A tryptophan near the C-terminal end of the target was the most distinctive feature of this site. It stood among helical residues that offered a nonpolar strip of leucine, alanine, methionine and cysteine, edged with glutamates. The target was an Hpt domain-containing protein from Roseivivax; such domains typically pass phosphate groups along bacterial signaling pathways. The binder was a nanobody, which reached the site with its three variable loops, CDR1 to CDR3.

The structures and the outcomes below were all computed; no affinity was measured.

Target sequence: MAPISMLAPQEPARLDIEILSDLYGDMGPSAAEEAVCRAMEELALRLAEAERAFRGDDWLELGNGLRRVTAIARQIGMVGLVRVARDCRACLEAGDSVALAATLARLLRTGEKSLLALWDRPGLLP

Starting nanobody: QVQLVEYGGGSVQAGGYLRLSCVASGSIPISISMGWYRQAPGKERELVASITFINTTNYADSVKGRFTISRDNAKNTVYLQMNSLKPEDTAVYYCAARSFSPSRRDYWGQGTQVTVSS

Modelled complex:
């Protein structure tokens, strides 16, 4: 019997600690904190805009928004969010409206969890 | 400099309704969440309702079904519709926002009084 975890991981938002640690090491703690906070703000904005584009059937803007979400998430190590965004983009390109609605809902929830996990995290380094 | 200002408080009779609004001034394009807290005399401040940037809501059990939180991102405003008010809802109501500030501080309004008489 295949383990349930292989098919639908119930993992919380996944963060790549090495990407975040490298940012703090390269920029110093204060500058890295500001950069991460700005990226998180932009990510929240782009997620909200993607939801609005979907509700308005603005598929061009949805595609642009999903690319922006992917880029920001990659920069700050939100690897789980990157995967969900890629799935969402694939559904959009395939024209599968049912799968698109489902993956977008997952994207928004994963984005919320990722932002909260990073925001509530005590400093990445001591 | 972000400031939160509450509007819509006042006095009503039990069974009545009020609508609170909270307007954020300054240049905050989006907050992680916004919410309403209340504090009655002699009691601790408690969460009443919160709403995230994707409209996920949370309510205290004591207000579920009676209060509704909503958000207008274009106006940087959050609302609390309070129906079927009870005397135990009497409190100072505070708006709060969790922003993406590097200081990681929450922002709070000065509060607005809600008084519900029998």
């Amino acid at each position: 019997m295949a383990p349930i975890s292989m098919l639908a991981p119930q993992e919380p938002a996944r963060l790549d600690i090495e990407i975040l640690s490298d940012l703090y090491g390269d920029m110093g703690p204060s500058a890295a904190e500001e950069a991460v906070c700005r990226a998180m703000e932009e990510l929240a904005l782009r997620l909200a805009e993607a939801e609005r584009a979907f509700r308005g059937d603005d598929w061009l803007e949805l595609g642009n928004g999903l690319r922006r979400v992917t880029a920001i998430a990659r920069q700050i190590g939100m690897v789980g969010l990157v995967r969900v965004a890629r799935d969402c983009r694939a559904c959009l390109e395939a024209g599968d409206s049912v799968a698109l609605a489902a993956t977008l809902a997952r994207l928004l929830r994963t984005g919320e969890k990722s932002l909260l996990a990073l925001w509530d995290r005590p400093g990445l380094l001591p | 400099q972000v400031q939160l200002v509450e509007y819509g408080g006042g006095s009503v009779q039990a069974g009545g309704y009020l609508r609170l609004s909270c307007v954020a001034s300054g240049s905050i394009p989006i907050s992680i969440s916004m919410g309403w807290y209340r504090q009655a005399p002699g009691k601790e401040r408690e969460l009443v309702a919160s709403i995230t940037f994707i409209n996920t809501t949370n309510y205290a059990d004591s207000v579920k079904g009676r209060f509704t939180i909503s958000r207008d991102n274009a106006k940087n405003t959050v609302y609390l519709q309070m129906n079927s008010l009870k005397p135990e809802d009497t409190a100072v109501y505070y708006c709060a926002a969790r922003s993406f500030s590097p200081s990681r501080r929450d922002y709070w309004g000065q509060g607005t009084q809600v008084t519900v008489s029998s």

Numbering is sequential along each chain as shown. The tryptophan is the target's Trp119. In the starting model, the binder's Ile32, Arg98 and Arg104 all lay against it, and Arg98 also paired with the target's Asp120. The binder's Phe53 sat among the target's Ala44, Leu47, Glu112 and Leu115, while its Phe100 covered Met40, Glu41 and Ala44. The binder's Thr52 and Thr56 hydrogen-bonded to Glu112. Each candidate below was built on the parent, meaning the best design so far.

## Candidate 1: P29I/S101F

In CDR1, the binder's Pro29 rested on the target's Glu41. In CDR3, its Ser101 only grazed Cys37 and Trp119. The edits put larger nonpolar side chains at both positions.

The complex between the target and the P29I/S101F variant was predicted to bind far less tightly than the parent, which was kept. The model gave no reliable placement for either new side chain, so the contacts could not explain the result or divide the blame.

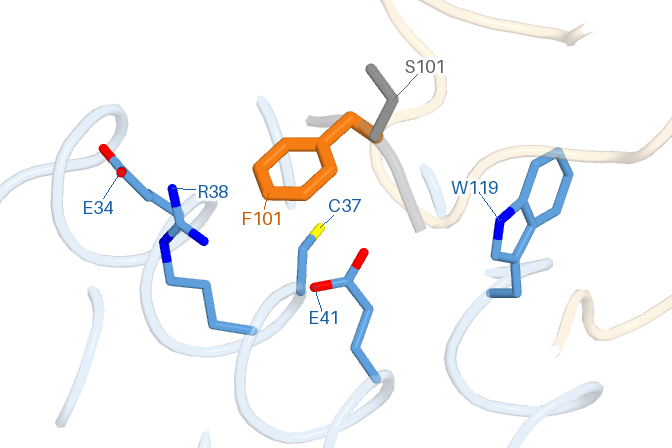
S101F, with the old side chain in gray, the new one in orange, and the target's Glu34, Cys37, Arg38, Glu41 and Trp119 in blue. The close-ups each come from a single predicted structure, whose polar contacts are dashed; the discussion ignores those that don't recur across predictions.

## Candidate 2: I30W/S99L/P102W

The binder's Ile30 sat on the target's Ala44, Ser99 made slight contact with Trp119, and Pro102 lay on Cys37. All three edits added nonpolar bulk, two of them as tryptophan.

Judged against the parent, the I30W/S99L/P102W variant's predicted hold on the target was much looser, and none of the edits was carried forward. No trustworthy interface emerged. Two large tryptophans may have been too bulky for the space, but the edits were not separated.

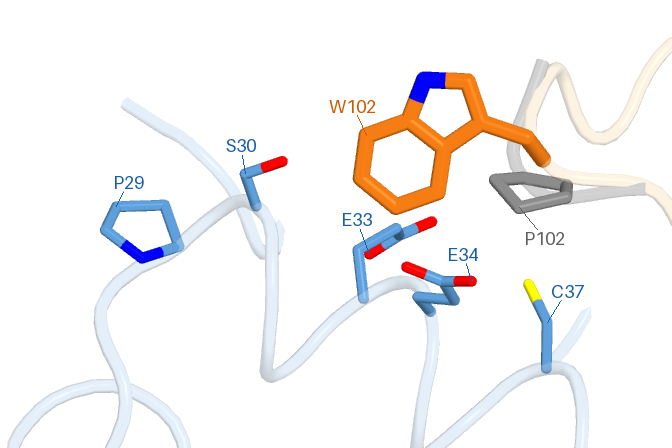
P102W, shown with the target's Pro29, Ser30, Glu33, Glu34 and Cys37.

## Candidate 3: F53N

The binder's Phe53, in CDR2, filled a mostly nonpolar patch made by the target's Ala44, Leu47, Glu112 and Leu115. The edit replaced its ring with a short, polar amide.

F53N likely disfavored complex formation, by a plain margin in the prediction, and Phe53 stayed in the parent. The new Asn53 side chain hydrogen-bonded to the backbone of the target's Ala44, but the packing was gone, and the binder's Ile30 also lost its contact with Ala44. One polar bond probably did not repay the loss of nonpolar contact.

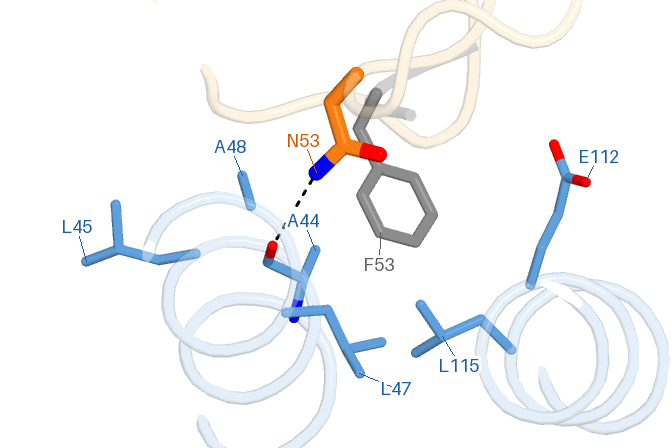
F53N, shown with the target's Ala44, Leu45, Leu47, Ala48, Glu112 and Leu115.

## Candidate 4: P29R

The binder's Pro29 was edited again, this time alone and to a long, positively charged side chain. The proline had touched only the target's Glu41, which has a second acid, Glu42, beside it.

The complex between the target and the P29R variant was predicted to bind more tightly than the parent, and P29R was carried forward. Arg29 kept the contact with Glu41, added a backbone hydrogen bond to it, and formed a salt bridge with Glu42. It also lay near the target's Arg46, a like charge. Elsewhere, the binder's Arg104 gained a hydrogen bond to the backbone of Arg121. Attraction to the acidic pair likely outweighed the repulsion from Arg46.

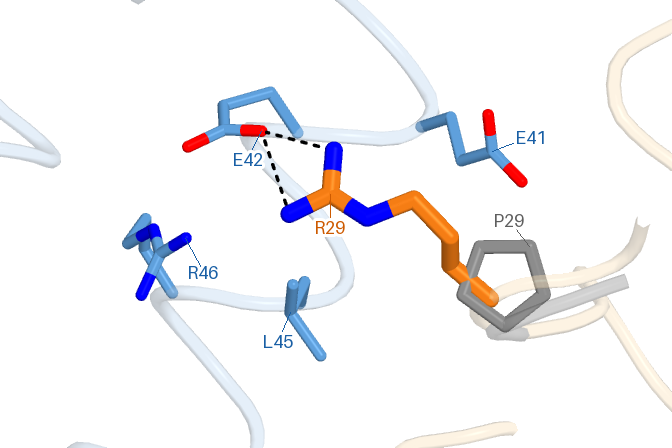
P29R, shown with the target's Glu41, Glu42, Leu45 and Arg46.

## Candidate 5: R98V

The binder's Arg98, in CDR3, packed on the target's Trp119 and formed a salt bridge with Asp120. Valine is shorter and uncharged.

Judged against the parent, the R98V variant's predicted hold on the target was neither clearly firmer nor looser, so the parent was unchanged. The modeled pose shifted: Val98 packed on the target's Leu124, and the binder's Arg104 lost its bond to Arg121. The new nonpolar contact may have made up for the lost charge pairing.

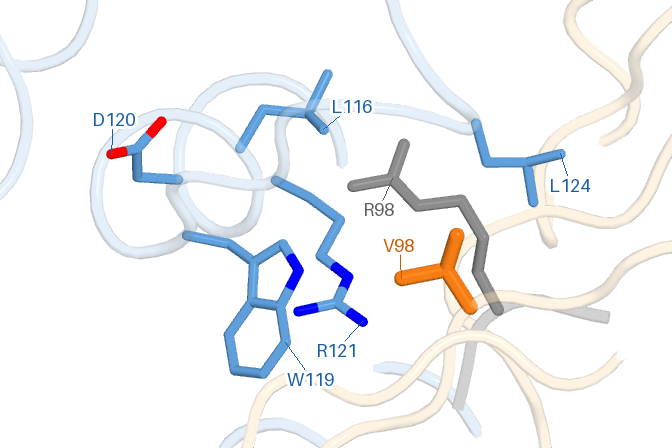
R98V, shown with the target's Leu116, Trp119, Asp120, Arg121 and Leu124.

## Candidate 6: I30V

The binder's Ile30 packed on the target's Ala44 and Leu45. The edit trimmed it slightly and kept it nonpolar.

I30V likely left complex formation about unaffected, according to the prediction, and the parent kept Ile30. Val30 still touched Ala44 and Leu45, and also reached Glu41. The two side chains are similar enough in size and character that a small difference would be expected.

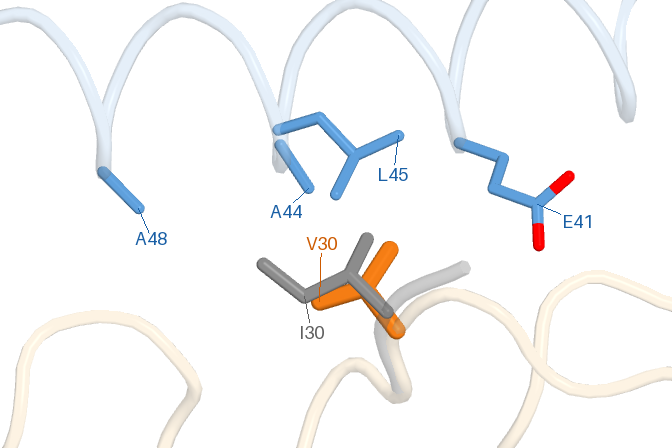
I30V, shown with the target's Glu41, Ala44, Leu45 and Ala48.

## Candidate 7: F53L/S99R

The binder's Phe53 still packed on the target's Ala44, Leu47, Glu112 and Leu115, and Ser99 still made only slight contact with Trp119. One edit exchanged the ring for a smaller nonpolar side chain; the other introduced a positive charge.

The complex between the target and the F53L/S99R variant was predicted to bind about as tightly as the parent, and neither edit was adopted. Leu53 kept only Ala44 as a packing partner but gained a backbone hydrogen bond to Glu112, while Arg99 added little. The binder's Ile32 and Ile54 picked up contacts with Leu115 and Arg109, whereas Thr56 and Arg104 lost hydrogen bonds. These gains and losses may have balanced.

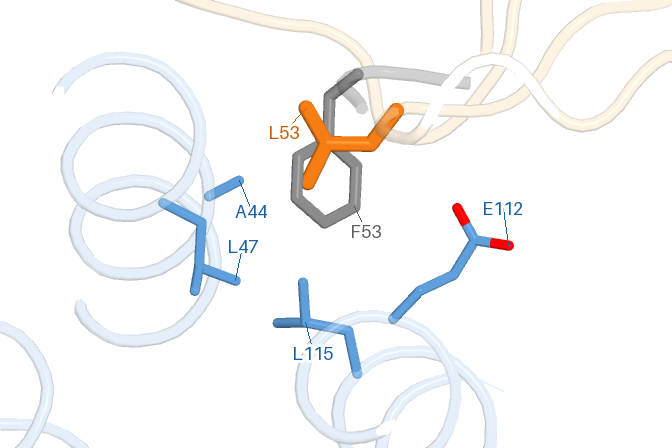
F53L, shown with the target's Ala44, Leu47, Glu112 and Leu115.

## Candidate 8: I54V

The binder's Ile54, in CDR2, packed on the target's Leu108 and Glu112. Valine is one carbon smaller.

Judged against the parent, the I54V variant's predicted hold on the target was about the same, and Ile54 was retained. Val54 kept both contacts, though the binder's Arg104 lost its bond to the backbone of Arg121. The small change in size probably mattered little.

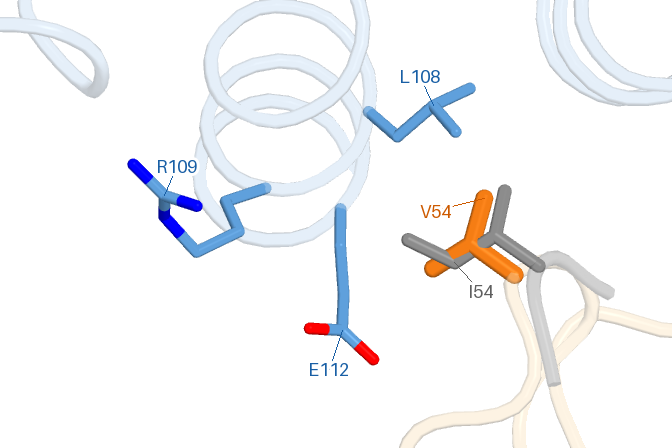
I54V, shown with the target's Leu108, Arg109 and Glu112.

## Candidate 9: I54F

The same isoleucine, still on the target's Leu108 and Glu112, was edited in the other direction, to a large aromatic ring.

I54F likely disfavored complex formation, plainly so in the prediction, and the parent did not change. Phe54 kept Glu112 but left Leu108 for Ala44 and Leu47, where the binder's Phe53 already packed. The binder's Ile30 lost Ala44, and Arg29 exchanged its backbone bond to Glu41 for a salt bridge with it. The larger ring may have crowded its neighbors.

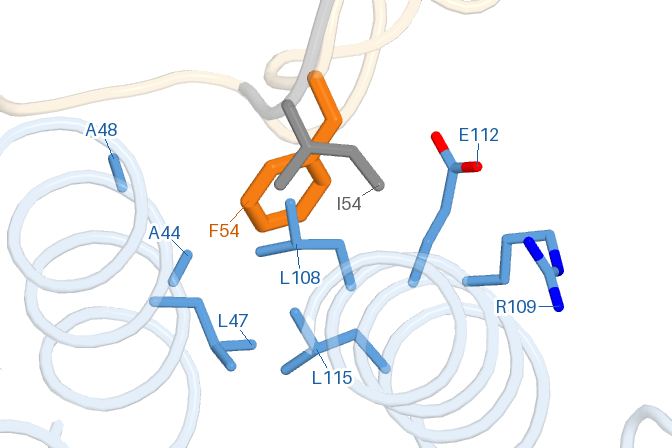
I54F, shown with the target's Ala44, Leu47, Ala48, Leu108, Arg109, Glu112 and Leu115.

## Candidate 10: F53Y/S99H/D106V

The binder's Phe53 packed on the target's Ala44, Leu47, Glu112 and Leu115, Ser99 grazed Trp119, and Asp106 had no steady contact with the target. The edits added a hydroxyl to the ring at 53, placed histidine at 99 and replaced the acid at 106 with a nonpolar side chain.

The complex between the target and the F53Y/S99H/D106V variant was predicted to bind more tightly than the parent, and all three edits were carried forward. Tyr53 kept the packing and hydrogen-bonded to the backbone of Glu112. His99 made a hydrogen bond to Trp119 through its own backbone, and Val106 packed on that tryptophan, as did the binder's Phe100. Arg104 lost its contacts with Trp119 and Arg121. Greater nonpolar cover on Trp119 may have helped, but the three edits could not be ranked.

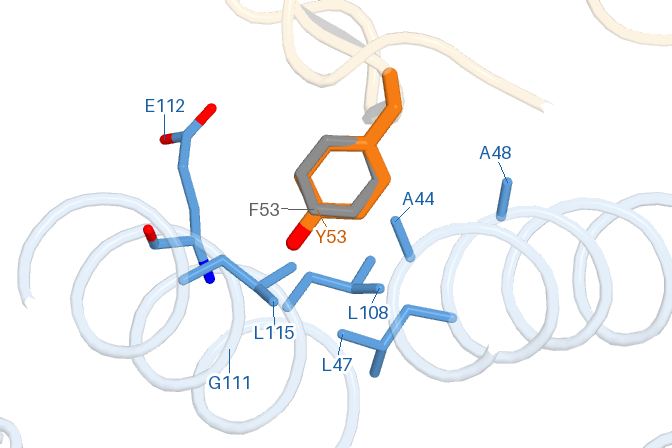
F53Y, shown with the target's Ala44, Leu47, Ala48, Leu108, Gly111, Glu112 and Leu115.

## Candidate 11: R29D/S101D/V106P

The binder's Arg29 held the target's Glu41 and Glu42, Ser101 made slight contact with Cys37, and Val106 packed on Trp119. Two edits brought in negative charge, and the third brought in proline.

Judged against the parent, the R29D/S101D/V106P variant's predicted hold on the target was much looser, and the parent stood. None of the new residues had a dependable placement. An acid at 29 would be expected to repel Glu41 and Glu42, but its share of the loss was not isolated.

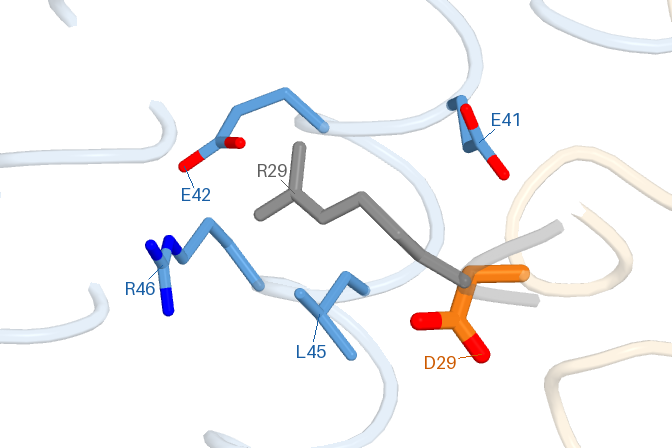
R29D, laid onto the earlier design's pose, with the target's Glu41, Glu42, Leu45 and Arg46.

## Candidate 12: R98L

In the current parent, the binder's Arg98 packed on the target's Trp119 and no longer paired with Asp120. Leucine offered a nonpolar side chain without the charge.

R98L likely left complex formation about unaffected, as far as the prediction could tell, and Arg98 stayed. Leu98 kept Trp119 and added the target's Leu7. As with valine earlier, nonpolar contact seemed able to stand in for the arginine.

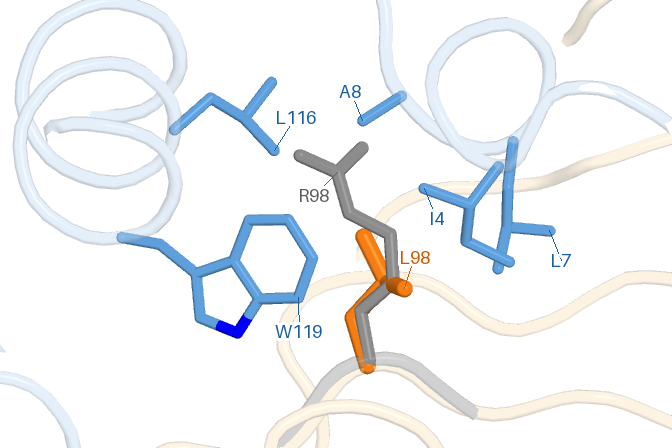
R98L, with the old binder laid onto the new pose, and the target's Ile4, Leu7, Ala8, Leu116 and Trp119.

## Candidate 13: F100I

The binder's Phe100, in CDR3, had become a broad contact, touching the target's Cys37, Met40, Glu41, Ala44, Leu115 and Trp119. Isoleucine is nonpolar too, but smaller and without a ring.

The complex between the target and the F100I variant was predicted to bind far less tightly than the parent, which kept its phenylalanine. Ile100 held Cys37, Met40 and Glu41 but lost Ala44, Leu115 and Trp119. The binder's Arg104 replaced Arg105 on Trp119, and Ile30 lost its backbone bond to Glu41. The smaller side chain probably could not span the same surface.

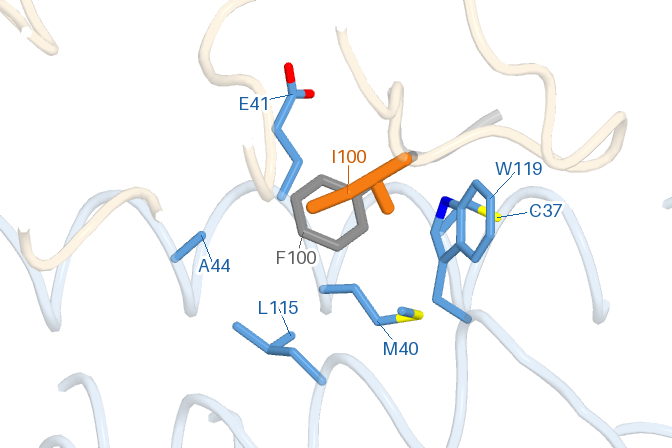
F100I, shown with the target's Cys37, Met40, Glu41, Ala44, Leu115 and Trp119.

## Candidate 14: I32L/Y53F

The binder's Ile32 packed on the target's Leu115, Leu116 and Trp119. Its Tyr53 lay on Ala44, Leu47, Glu112 and Leu115 and hydrogen-bonded to the backbone of Glu112. One edit changed the shape of a nonpolar side chain; the other removed the tyrosine's hydroxyl.

Judged against the parent, the I32L/Y53F variant's predicted hold on the target was firmer, and both edits were carried forward. Leu32 kept Leu116 and Trp119 but not Leu115, and Phe53 kept all its packing without the hydrogen bond. The listed contacts did not explain the gain, though they suggested that the hydroxyl was dispensable.

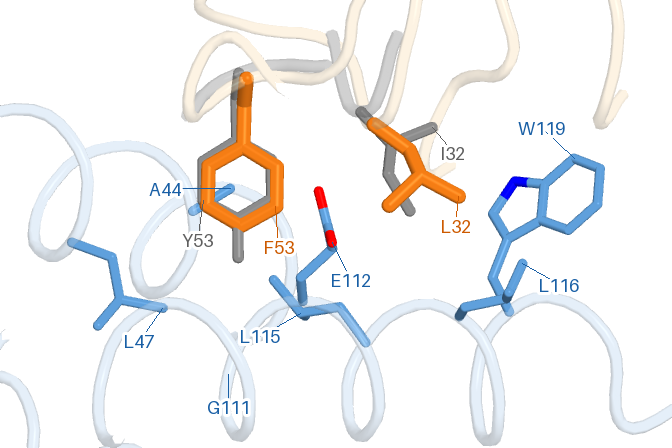
Y53F and I32L, shown with the target's Ala44, Leu47, Gly111, Glu112, Leu115, Leu116 and Trp119.

## Candidate 15: R29P/F100Y

The binder's Arg29 again held the target's Glu41 and Glu42, and Phe100 covered its six partners from Cys37 to Trp119. One edit restored the original proline; the other added a hydroxyl to the ring.

R29P/F100Y likely disfavored complex formation, by a large margin in the prediction, and neither edit was kept. Pro29 touched only Glu41, losing the salt bridge. Tyr100 kept Met40, Glu41 and Trp119 but lost Cys37, Ala44 and Leu115. The added polar group may have suited that nonpolar surface poorly, though the two edits were not separated.

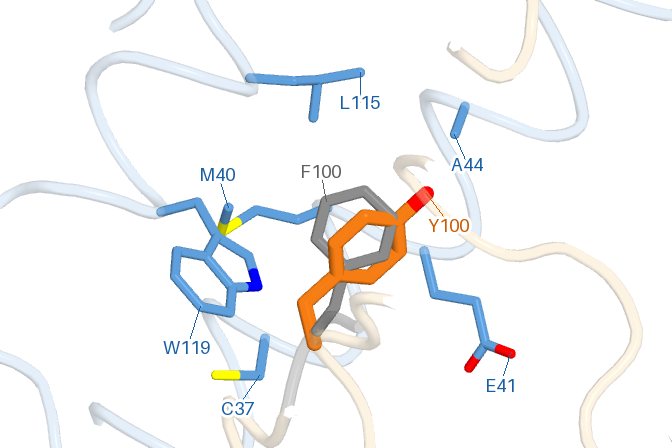
F100Y, shown with the target's Cys37, Met40, Glu41, Ala44, Leu115 and Trp119.

## Candidate 16: I30P/P102Y/R105K

The binder's Ile30 packed on the target's Glu41, Ala44 and Leu45 and made a backbone hydrogen bond to Glu41. Pro102 lay on Cys37, and Arg105 packed on Trp119 and hydrogen-bonded to its backbone. The edits changed all three contacts.

The complex between the target and the I30P/P102Y/R105K variant was predicted to bind far less tightly than the parent, and no edit was adopted. Pro30 kept only Leu45, Tyr102 moved to Glu34, and Lys105 scarcely met Trp119. The binder's Arg104 gained a salt bridge with Glu33, and Ser101 a hydrogen bond to Glu41. These new polar contacts apparently did not offset the losses, which could not be assigned to one edit.

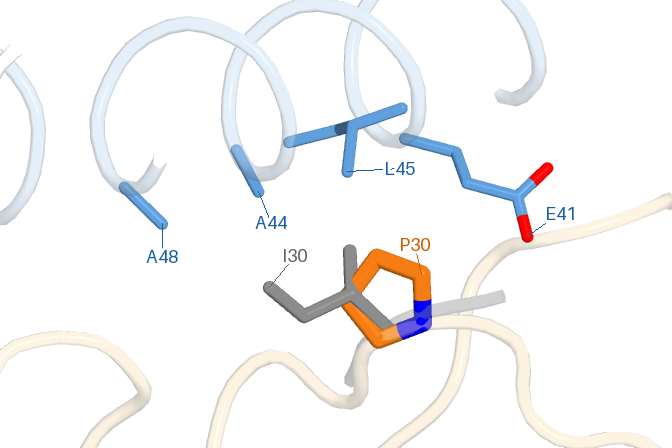
I30P, shown with the target's Glu41, Ala44, Leu45 and Ala48.

## The final design

The best design overall was the I32L/Y53F variant, predicted to bind far more tightly than the starting nanobody. It differed from the start by P29R, I32L, S99H and D106V; position 53 had returned to phenylalanine.

Final nanobody: QVQLVEYGGGSVQAGGYLRLSCVASGSIRISLSMGWYRQAPGKERELVASITFINTTNYADSVKGRFTISRDNAKNTVYLQMNSLKPEDTAVYYCAARHFSPSRRVYWGQGTQVTVSS

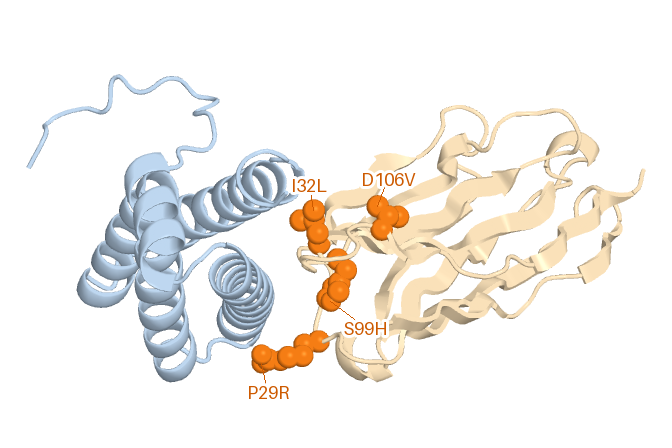
The whole final complex, with the target in pale blue, the binder in pale orange, and the side chains that differ from the start as orange spheres.

## What this target wants from a binder

The predictions favored an aromatic, nonpolar side chain at binder position 100, spread over the target's Cys37, Met40, Ala44, Leu115 and Trp119. Isoleucine alone cost a great deal there, and tyrosine appeared only in a failed pair. Position 53 also favored nonpolar bulk over the target's Ala44, Leu47 and Leu115: asparagine was worse, while leucine and tyrosine were acceptable in combinations.

At position 29, the predictions favored a positive charge facing the target's Glu41 and Glu42. Arginine helped on its own; isoleucine, aspartate and a return to proline all appeared in poor combinations. Positions 30 and 54 suited medium-sized nonpolar side chains, with valine about equal to isoleucine at each. Phenylalanine was worse at 54, and tryptophan and proline at 30 came only within failed sets.

Around the target's Trp119, leucine at 32 and valine at 106 belonged to successful combinations, so their separate worth remains uncertain. So does that of histidine at 99, whose listed bond came from its backbone. Position 98 was tolerant, accepting arginine, valine or leucine. Arginine at 105 and proline at 102 made useful-looking contacts, but their replacements were never tested alone.

In short, the predictions favored keeping the nonpolar center well covered and placing positive charge beside the glutamates. They advised against shrinking the ring at 100, putting a small polar side chain at 53, or forcing a large ring in at 54.